Reading the interface between a nanobody and the CitA PAS domain

The target is the cytoplasmic PAS domain of CitA, a sensor kinase from Geobacillus thermodenitrificans.

Target sequence: GSPEEIGLLYQEKQAILEAIREGIVAINQEGTITMVNQTALKLLGYDNERNVLGTPILQLIPHSRLPEVIRTGQAEYDDEMVLGGETVIADRIPIKNKQGRVIGAVSTFRNK

Starting nanobody (VHH) sequence: EVQLVESGGGLVQAGGSLRLSCVASGISLSDDWLAWYRQPPGNERDWVATIYRDTTHYADSVKGRFTVSRDNAKNTLYLQMNSLEPEDTATYYCWDERYEIWGQGTLVTVSS

Backbone model:
Amino acid sequence: GSPEEIGLLYQEKQAILEAIREGIVAINQEGTITMVNQTALKLLGYDNERNVLGTPILQLIPHSRLPEVIRTGQAEYDDEMVLGGETVIADRIPIKNKQGRVIGAVSTFRNK
Amino acid sequence: EVQLVESGGGLVQAGGSLRLSCVASGISLSDDWLAWYRQPPGNERDWVATIYRDTTHYADSVKGRFTVSRDNAKNTLYLQMNSLEPEDTATYYCWDERYEIWGQGTLVTVSS
């Protein structure tokens, strides 16, 4: 799409992410955080996404299974875990390109 | 039975080098996300380095001095530590994300 269409899609995506009450964290193939919403920031104990974006996920969440989803390409659902001292339920979904290659993964976190 | 066993720790003078090893049994490390963490005396466990396939990441405090690597034939993860400083004194642990297991740790003491 055009630059204008891409810009509008980005704004819509950001608005949806902020409307979602679940925490959201995404990583790329290198295991580096590329997306985090405000709910996830609060669960992790950060005020600002600048302290989280670009950080290896295993630095912030040693027990994260997002790296495993990168490895397998297989989604995981309804997994109970502890994050920021709270018990949460995680879903984890691989992000694939047009060729079906895994290029990242996203996790959502909701209250038990 | 699945185990990770760290070795290679010891007492070393500042400016010296050590190579830590983490040998896995009961599992293969070959395609796993692997990491080193360290726990300084009286402090929390801190992330040191991560390796997955050809990608490595390092904590800022060790970048340029430490190198993580693995030898799939020996099912072993390594941490080469150069230019050691007293602040590097800690128990070092290896971590396999896939199996979510820690080793028992190996103590590194760096004297001034």
């Amino acid at each position: 799409g055009s630059p204008e269409e891409i810009g509008l899609l980005y704004q819509e995506k950001q608005a949806i992410l902020e409307a979602i009450r679940e925490g959201i964290v995404a990583i790329n193939q290198e295991g580096t955080i590329t997306m985090v919403n405000q709910t996830a920031l609060k669960l992790l104990g950060y005020d600002n996404e600048r302290n989280v974006l670009g950080t290896p996920i295993l630095q912030l969440i040693p027990h994260s299974r997002l790296p495993e989803v990168i490895r397998t390409g297989q989604a995981e659902y309804d997994d109970e875990m502890v994050l920021g001292g709270e018990t949460v339920i995680a879903d984890r979904i691989p992000i694939k390109n047009k060729q079906g290659r895994v290029i990242g993964a996203v996790s959502t976190f909701r209250n038990k | 039975e699945v185990q990770l066993v760290e070795s290679g720790g010891g007492l070393v003078q500042a400016g010296g080098s050590l190579r830590l090893s983490c040998v896995a049994s009961g599992i293969s490390l070959s395609d796993d996300w692997l990491a080193w963490y360290r726990q300084p005396p009286g402090n929390e466990r801190d992330w040191v380095a991560t390796i997955y396939r050809d990608t490595t990441h390092y904590a800022d405090s060790v970048k340029g001095r430490f190198t993580v690597s693995r030898d799939n034939a020996k099912n072993t993860l390594y941490l080469q530590m150069n230019s050691l400083e007293p602040e590097d004194t800690a128990t070092y642990y290896c971590w396999d994300e896939r199996y979510e297991i820690w080793g028992q740790g190996t103590l590194v003491t760096v004297s001034s």

Numbering runs sequentially along each chain, not by an antibody scheme. The site on the target comprises a loop and strand from Gln29 to Thr32, and a run of loops and helices from Pro56 to Arg71. All structures and outcomes here are computed, not measured, so binding is only ever predicted. Each variant alters the binder and is compared with the incumbent, the best design so far.

In the starting binder, Asp31 of CDR1 forms a salt bridge with the target's Arg71, and Tyr52 of CDR2 rests against the same arginine. After Asp31Lys and Tyr52Phe, does the binder hold the target more or less avidly?

Prediction: much less avidly, with no reliable placement on the target. Lysine brings a positive charge toward Arg71, a plausible cause, though the loss of the tyrosine hydroxyl may also matter.

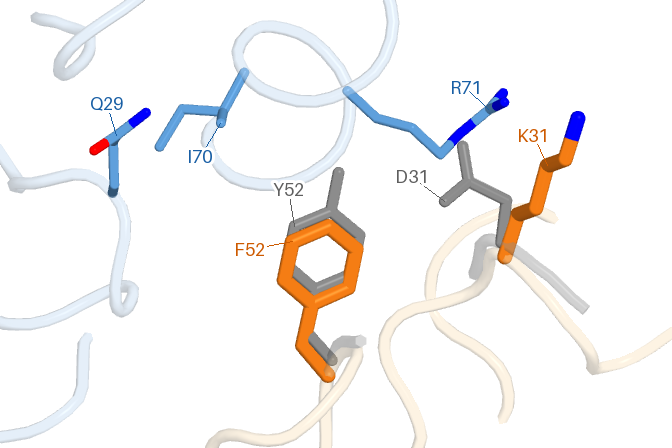
Asp31Lys and Tyr52Phe near Gln29, Ile70 and Arg71, with old side chains gray, new ones orange and target residues blue. The close-ups each come from a single predicted structure, whose polar contacts are dashed; the discussion ignores those that don't recur across predictions.

In CDR3, Glu97 touches the target's Pro67 and Glu68 and hydrogen-bonds to the Glu68 backbone, while Arg98 lies against Glu68 and Arg71. Each sits near a like charge. Would Glu97Ile and Arg98Tyr hurt how the binder sticks?

Prediction: yes, badly, and the binding position becomes uncertain. Removing like charges is evidently not enough; this polar patch may be ill suited to more hydrophobic side chains.

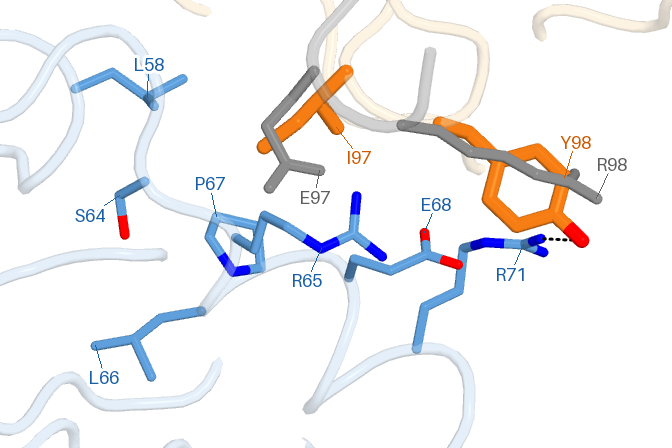
Glu97Ile and Arg98Tyr beside the target's Pro67, Glu68 and Arg71.

The binder's Asp32, in CDR1, only grazes Arg71. Will the target be bound less tightly after Asp32Ser and Glu97Asp, which shortens the acid beside Pro67 and Glu68?

Prediction: yes, less tightly. Ser32 makes no lasting contact, and Asp97 touches Pro67 but loses the backbone bond to Glu68, perhaps for lack of reach. The binder's Trp95 also loses its hydrogen bond to the Pro62 backbone, and Arg98 leaves Glu68.

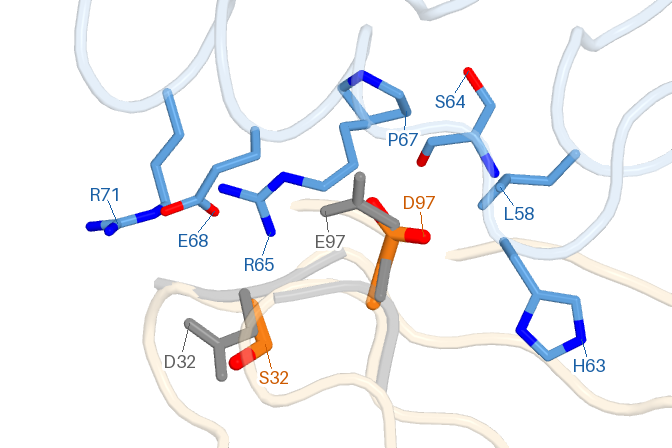
Glu97Asp and Asp32Ser with the target's Pro67, Glu68 and Arg71.

What does Glu97Asp do to affinity when paired instead with Asp32Asn, an amide in place of the acid skimming Arg71?

Prediction: lowers it greatly. Asn32 still skims Arg71, while Asp97 sits near Glu68's negative charge without bonding to its backbone. Trp95 again loses its bond, although the binder's Trp102 gains contact with His63. Suspicion falls on the shared Asp97.

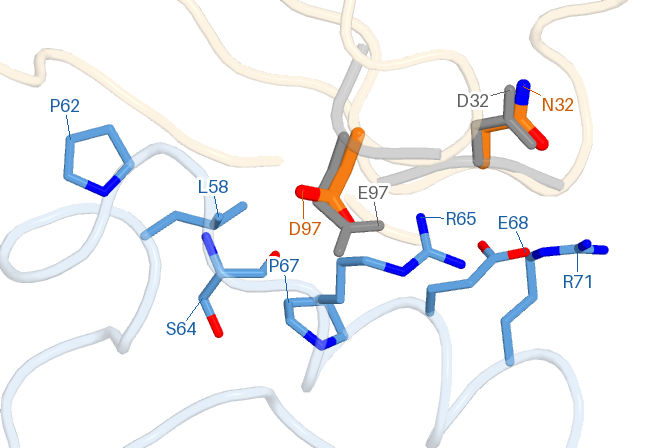
Glu97Asp and Asp32Asn near the target's Pro62, Pro67, Glu68 and Arg71.

The binder's Trp95, in CDR3, hydrogen-bonds to the Pro62 backbone, and Arg98 spans Glu68 and Arg71. After Trp95Phe and Arg98Lys, is binding more or less avid?

Prediction: far less avid, with no dependable docking. Both swaps look conservative, but phenylalanine lacks the indole NH donor and lysine lacks arginine's broad, flat tip. Either loss could be responsible.

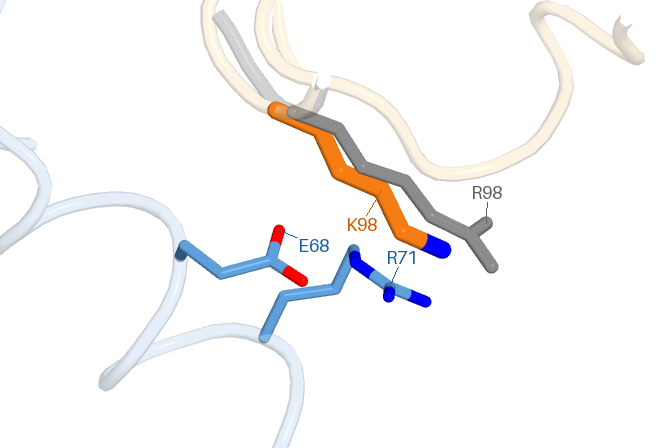
Arg98Lys, laid onto the earlier pose, beside the target's Glu68 and Arg71.

In CDR2, Thr55 touches the target's Glu30, while His57 bonds to the Glu30 backbone and leans on Pro56. Would Thr55Ile and His57Gln hurt the binder's grip?

Prediction: no, they should help, and this variant becomes the incumbent. Ile55 still meets Glu30, and Gln57 keeps histidine's contacts while adding a hydrogen bond to the target's Thr32. The flexible amide may suit this strand edge, though isoleucine could contribute too. The gain comes despite Trp95 and Glu97 losing their backbone bonds, with Glu97 also drawing away from Glu68's charge.

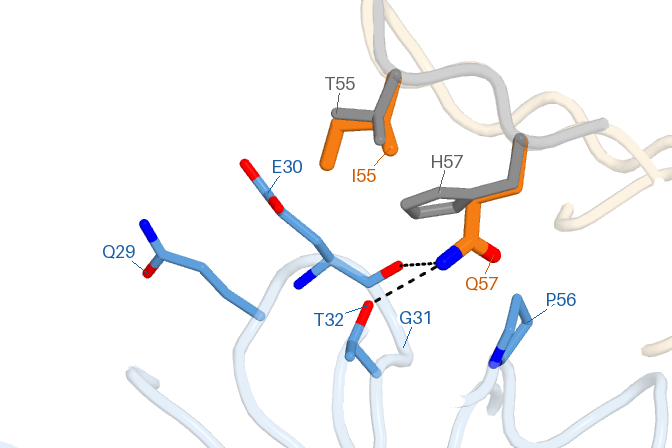
His57Gln and Thr55Ile against the target's Glu30, Thr32 and Pro56.

The binder's Trp33, in CDR1, covers Glu30, Gly31, Pro67 and Ile70 and hydrogen-bonds to the Pro67 backbone. Glu97 now touches just Pro67. Will binding be less tight after Trp33Phe and Glu97Ser?

Prediction: yes, far less tight, and no convincing complex forms. Tryptophan bridges both parts of the site, so a smaller ring without a donor is a likely culprit, though serine may share the blame.

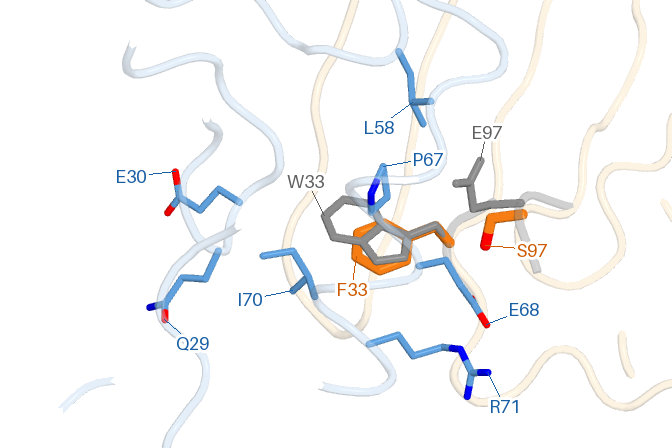
Trp33Phe and Glu97Ser, laid onto the earlier pose, near the target's Glu30, Pro67 and Ile70.

The binder's Arg53, in CDR2, brushes Arg71, and Arg98 rests on both Glu68 and Arg71. What do Arg53Val and Arg98Gln do to affinity?

Prediction: lower it sharply. Val53 has no stable contact, but Gln98 keeps both neighbors and adds a hydrogen bond to Arg71. Glu97 again approaches Glu68's like charge. These contacts do not readily explain so large a drop.

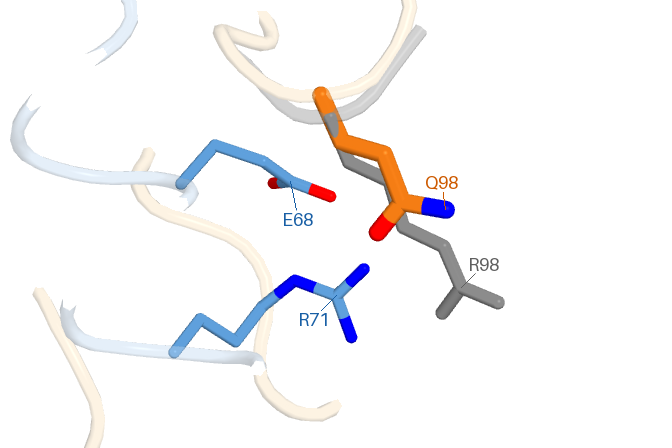
Arg98Gln beside the target's Glu68 and Arg71.

Asp31Tyr and Arg53Tyr put aromatic rings in place of the acid paired with the target's Arg71 and the arginine at its fringe. Is the resulting binder more or less avid?

Prediction: much less avid, with no trustworthy position. Tyrosine can stack on arginine but cannot supply a salt bridge, which may be the costly loss.

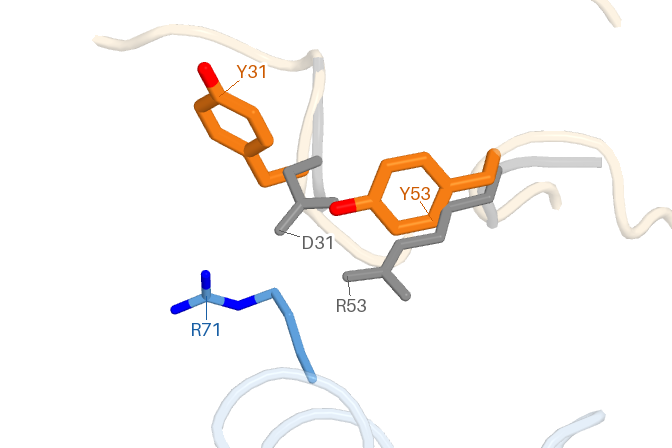
Asp31Tyr and Arg53Tyr, laid onto the earlier pose, around the target's Arg71.

The incumbent's Glu100, in CDR3, touches the target's Arg65 and forms a salt bridge with it, while Tyr52 lies against Arg71. Would Tyr52Phe and Glu100Met hurt binding?

Prediction: yes, severely, leaving the arrangement unresolved. Tyr52Phe has now featured in two large losses, hinting that the hydroxyl matters, but each also removed a salt bridge.

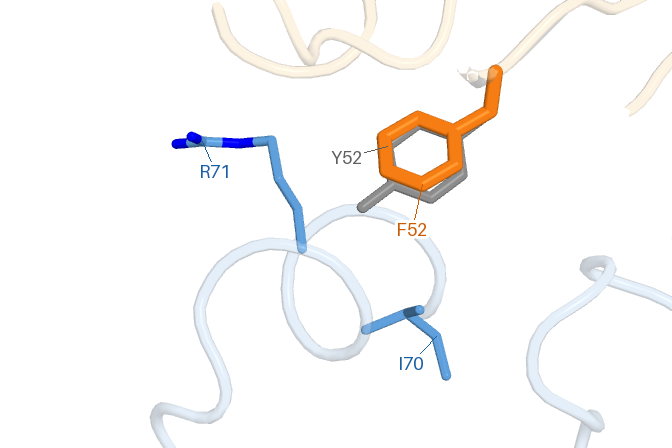
Tyr52Phe, laid onto the earlier pose, near the target's Ile70 and Arg71.

Asp32Asn neutralizes the binder's acid at the fringe of Arg71, and Glu100Arg reverses the charge paired with Arg65. Will the target be bound less tightly?

Prediction: no, more tightly, and both swaps pass into the new incumbent. Asn32 remains a glancing contact. Arg100 still lies along Arg65 and reaches a salt bridge with the target's Asp79, which may offset the nearby positive charges of Arg65 and Arg92. The original salt bridge is therefore dispensable here, and Asn32 is tolerable in this company.

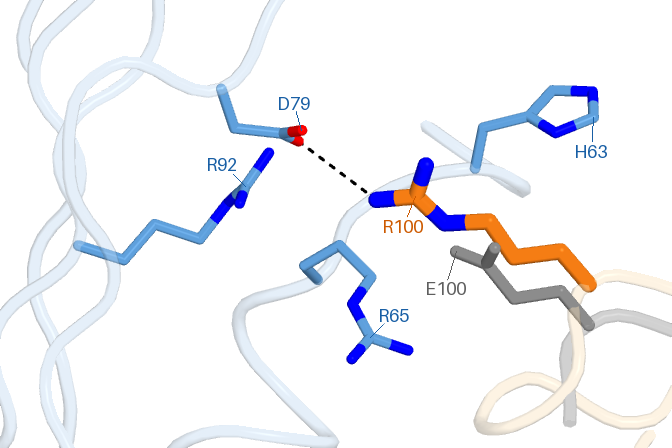
Glu100Arg among the target's His63, Arg65, Asp79 and Arg92.

The binder's Gln57 bonds to Glu30 and Thr32 and touches Pro56. Glu97, beside Pro67, is again bonded to the Glu68 backbone and close to its charge. What do Gln57Ser and Glu97Ile do to affinity?

Prediction: lower it drastically, with no credible docking. Serine is probably too short to replace glutamine's bonds, and isoleucine's side chain cannot hydrogen-bond at all.

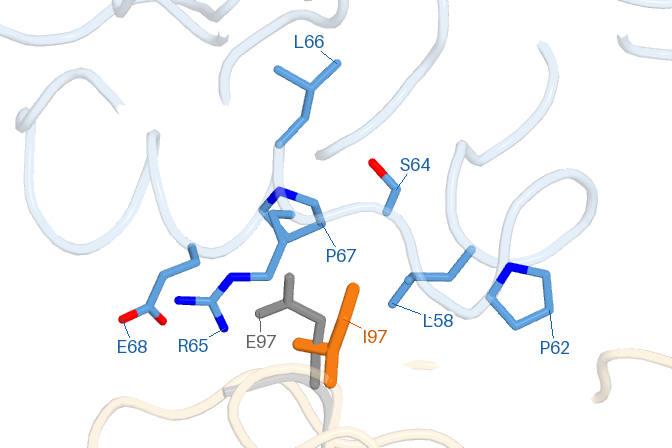
Glu97Ile, laid onto the earlier pose, near the target's Pro62, Ser64, Pro67 and Glu68.

The binder's Ile55 touches Glu30. Arg98 lies against Glu68 and Arg71, and its backbone now bonds to Arg65. After Ile55Pro and Arg98Leu, is the target held more or less avidly?

Prediction: far less avidly, and the binder finds no settled position. Proline may distort CDR2, while leucine offers nothing polar to its charged neighbors.

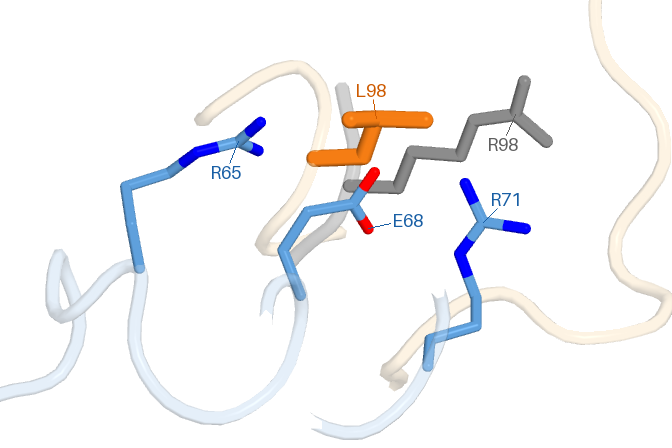
Arg98Leu, laid onto the earlier pose, with the target's Arg65, Glu68 and Arg71.

Glu97Asn and Arg98Asn replace both charged CDR3 residues facing the target's Pro67, Glu68 and Arg71 with short amides. Would that hurt how the binder sticks?

Prediction: no, likely no real effect, so the incumbent stays. Asn97 bonds to the backbones of Pro62 and Ser64 and touches Leu58 and Pro67. Asn98 bonds to Glu68 and touches Arg71. Arg100, however, loses Asp79 and moves away from Arg92. Gains and losses may cancel.

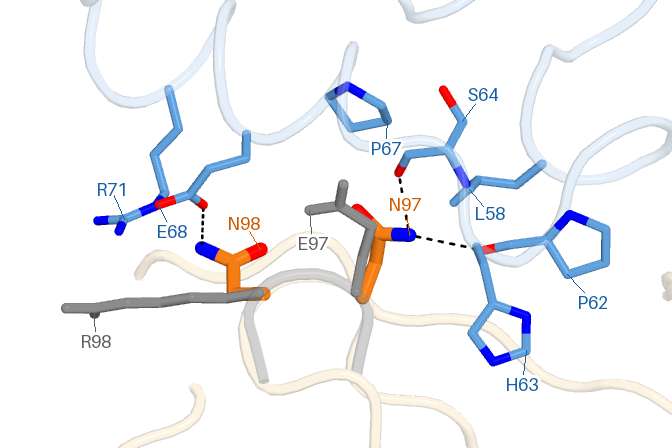
Glu97Asn and Arg98Asn near the target's Pro62, Ser64, Glu68 and Arg71.

The binder's Ser28, in CDR1, has no persistent target contact, and Glu97 still sits by Pro67 and Glu68. Will binding be less tight after Ser28Asp and Glu97Asn?

Prediction: no, tighter, making this the incumbent. Asp28 also stays clear of the target. Asn97 touches Pro67 and bonds to the Pro62 and Ser64 backbones, while Arg100 trades its Asp79 salt bridge for a bond to the His63 backbone. A neutral amide plausibly fits this loop while avoiding repulsion from Glu68. The edge over the previous variant could come from keeping Arg98 or from an indirect effect of Asp28.

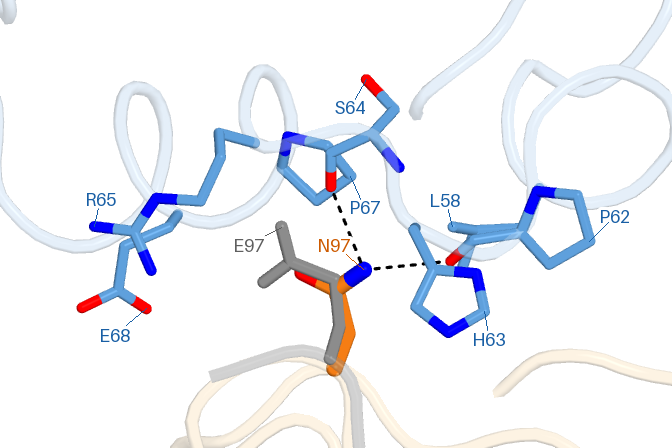
Glu97Asn beside the target's Pro62, Ser64, Pro67 and Glu68.

The incumbent's Trp95 bonds to the Pro62 backbone and lies over Pro62 and His63, and Tyr52 still meets Arg71. What do Tyr52Ser and Trp95Glu do to affinity?

Prediction: lower it steeply. Ser52 loses steady contact, while Glu95 touches and hydrogen-bonds to His63. Trp33 slips off Ile70 and Asn97 loses its Pro62 bond. Fresh contacts, including a restored Arg100 salt bridge with Asp79, apparently cannot replace two aromatic surfaces.

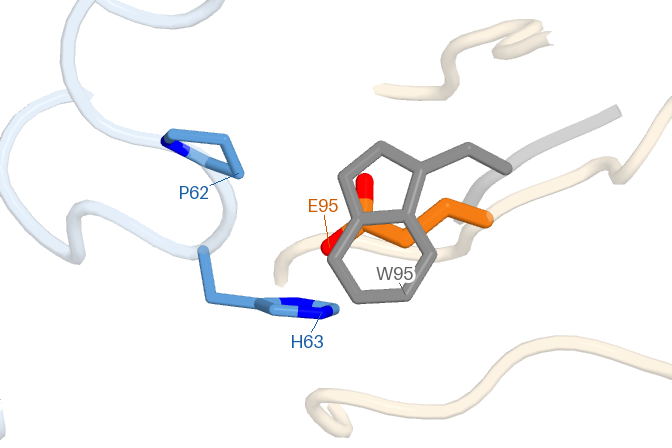
Trp95Glu with the target's Pro62 and His63.

Tyr52Arg changes the binder's ring against Arg71, and Asn97Tyr changes the amide bonded to Pro62 and Ser64. Is binding more or less avid?

Prediction: much less avid. Arg52 still touches Arg71, and Tyr97 meets Leu58 and bonds to the Pro62 backbone, but not to Ser64. Asp31 loses its salt bridge, and Trp33 shifts from Gly31 and Ile70 toward Arg71. Added charge and bulk may displace the binder, despite new contacts from its Tyr37 and Thr50.

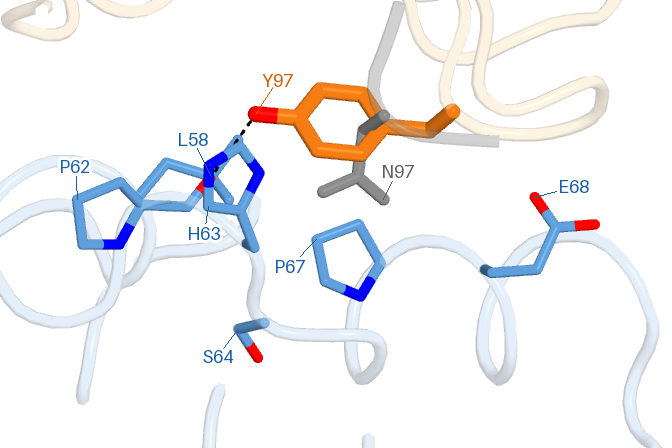
Asn97Tyr near the target's Leu58, Pro62, Ser64 and Pro67.

Asp31Val and Tyr52Thr place small branched side chains where an acid and a ring flank the target's Arg71. Would they hurt binding?

Prediction: yes, greatly, with no clear binding position. Losing both the salt bridge and the aromatic surface probably leaves little to hold this arginine.

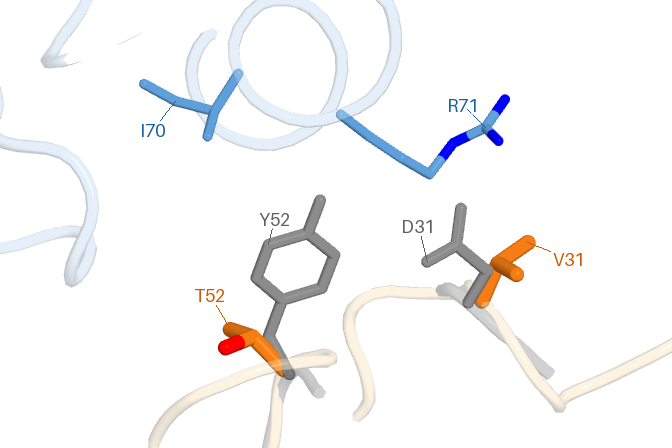
Tyr52Thr and Asp31Val, laid onto the earlier pose, by the target's Ile70 and Arg71.

The binder's Trp33 still reaches from Glu30 and Gly31 to Pro67 and Ile70, and Arg98 rests on Glu68 and Arg71. Will the target be bound less tightly after Trp33Ser and Arg98Asp?

Prediction: yes, far less tightly, and in a different orientation. Ser33 bonds to the Pro62 backbone and touches Pro62 and His63, while Asp98 bonds to His63. Losing the large ring, or bringing an acid toward Glu68, may undo the original fit.

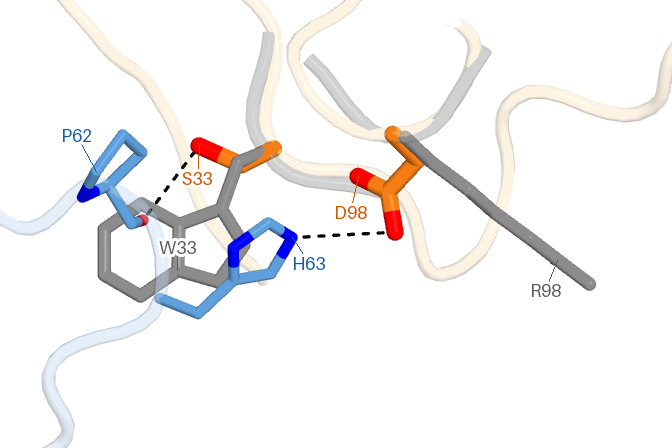
Trp33Ser and Arg98Asp near the target's Pro62 and His63, with the old binder laid onto the new pose.

The best design overall carries Ser28Asp, Asp32Asn, Thr55Ile, His57Gln, Glu97Asn and Glu100Arg. It is predicted to bind far better than the starting nanobody, with a confidently modelled interface.

Final sequence: EVQLVESGGGLVQAGGSLRLSCVASGIDLSDNWLAWYRQPPGNERDWVATIYRDITQYADSVKGRFTVSRDNAKNTLYLQMNSLEPEDTATYYCWDNRYRIWGQGTLVTVSS

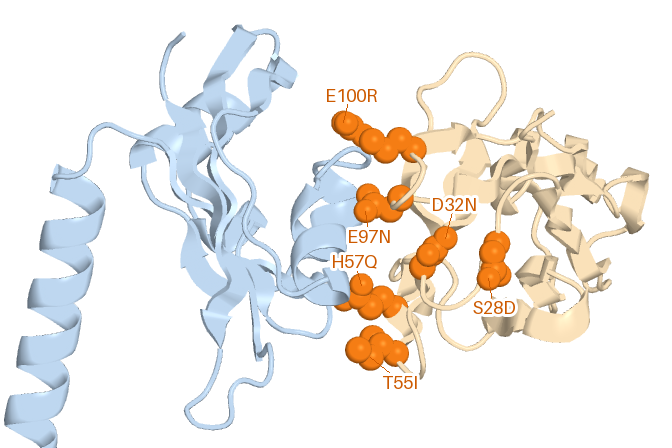
The final complex, with the target pale blue, the binder pale orange and side chains that differ from the start as orange spheres.

What does this target want from a binder? Because swaps came in pairs, each single preference is an inference. The predictions favor an aromatic core: Trp33 spanning the target's Glu30, Gly31, Pro67 and Ile70, and Trp95 over Pro62 and His63. The framework's Tyr37 and Trp47, never varied, cover the stretch from Pro56 to Pro62. The target's Arg71 appears best served by an acid at binder position 31 and tyrosine at 52.

Around that core, the predictions favor neutral amides that hydrogen-bond to the target: Gln57 for the Glu30 backbone and Thr32, with Ile55 alongside, and Asn97 for the Pro62 and Ser64 backbones. Long arginines suit binder positions 98 and 100 despite nearby positive charges, although asparagine at 98 is tolerated together with Asn97. The predictions weigh against shrinking the aromatics, removing the acid at 31, putting aspartate at 97, and placing hydrophobic side chains at 97 or 98.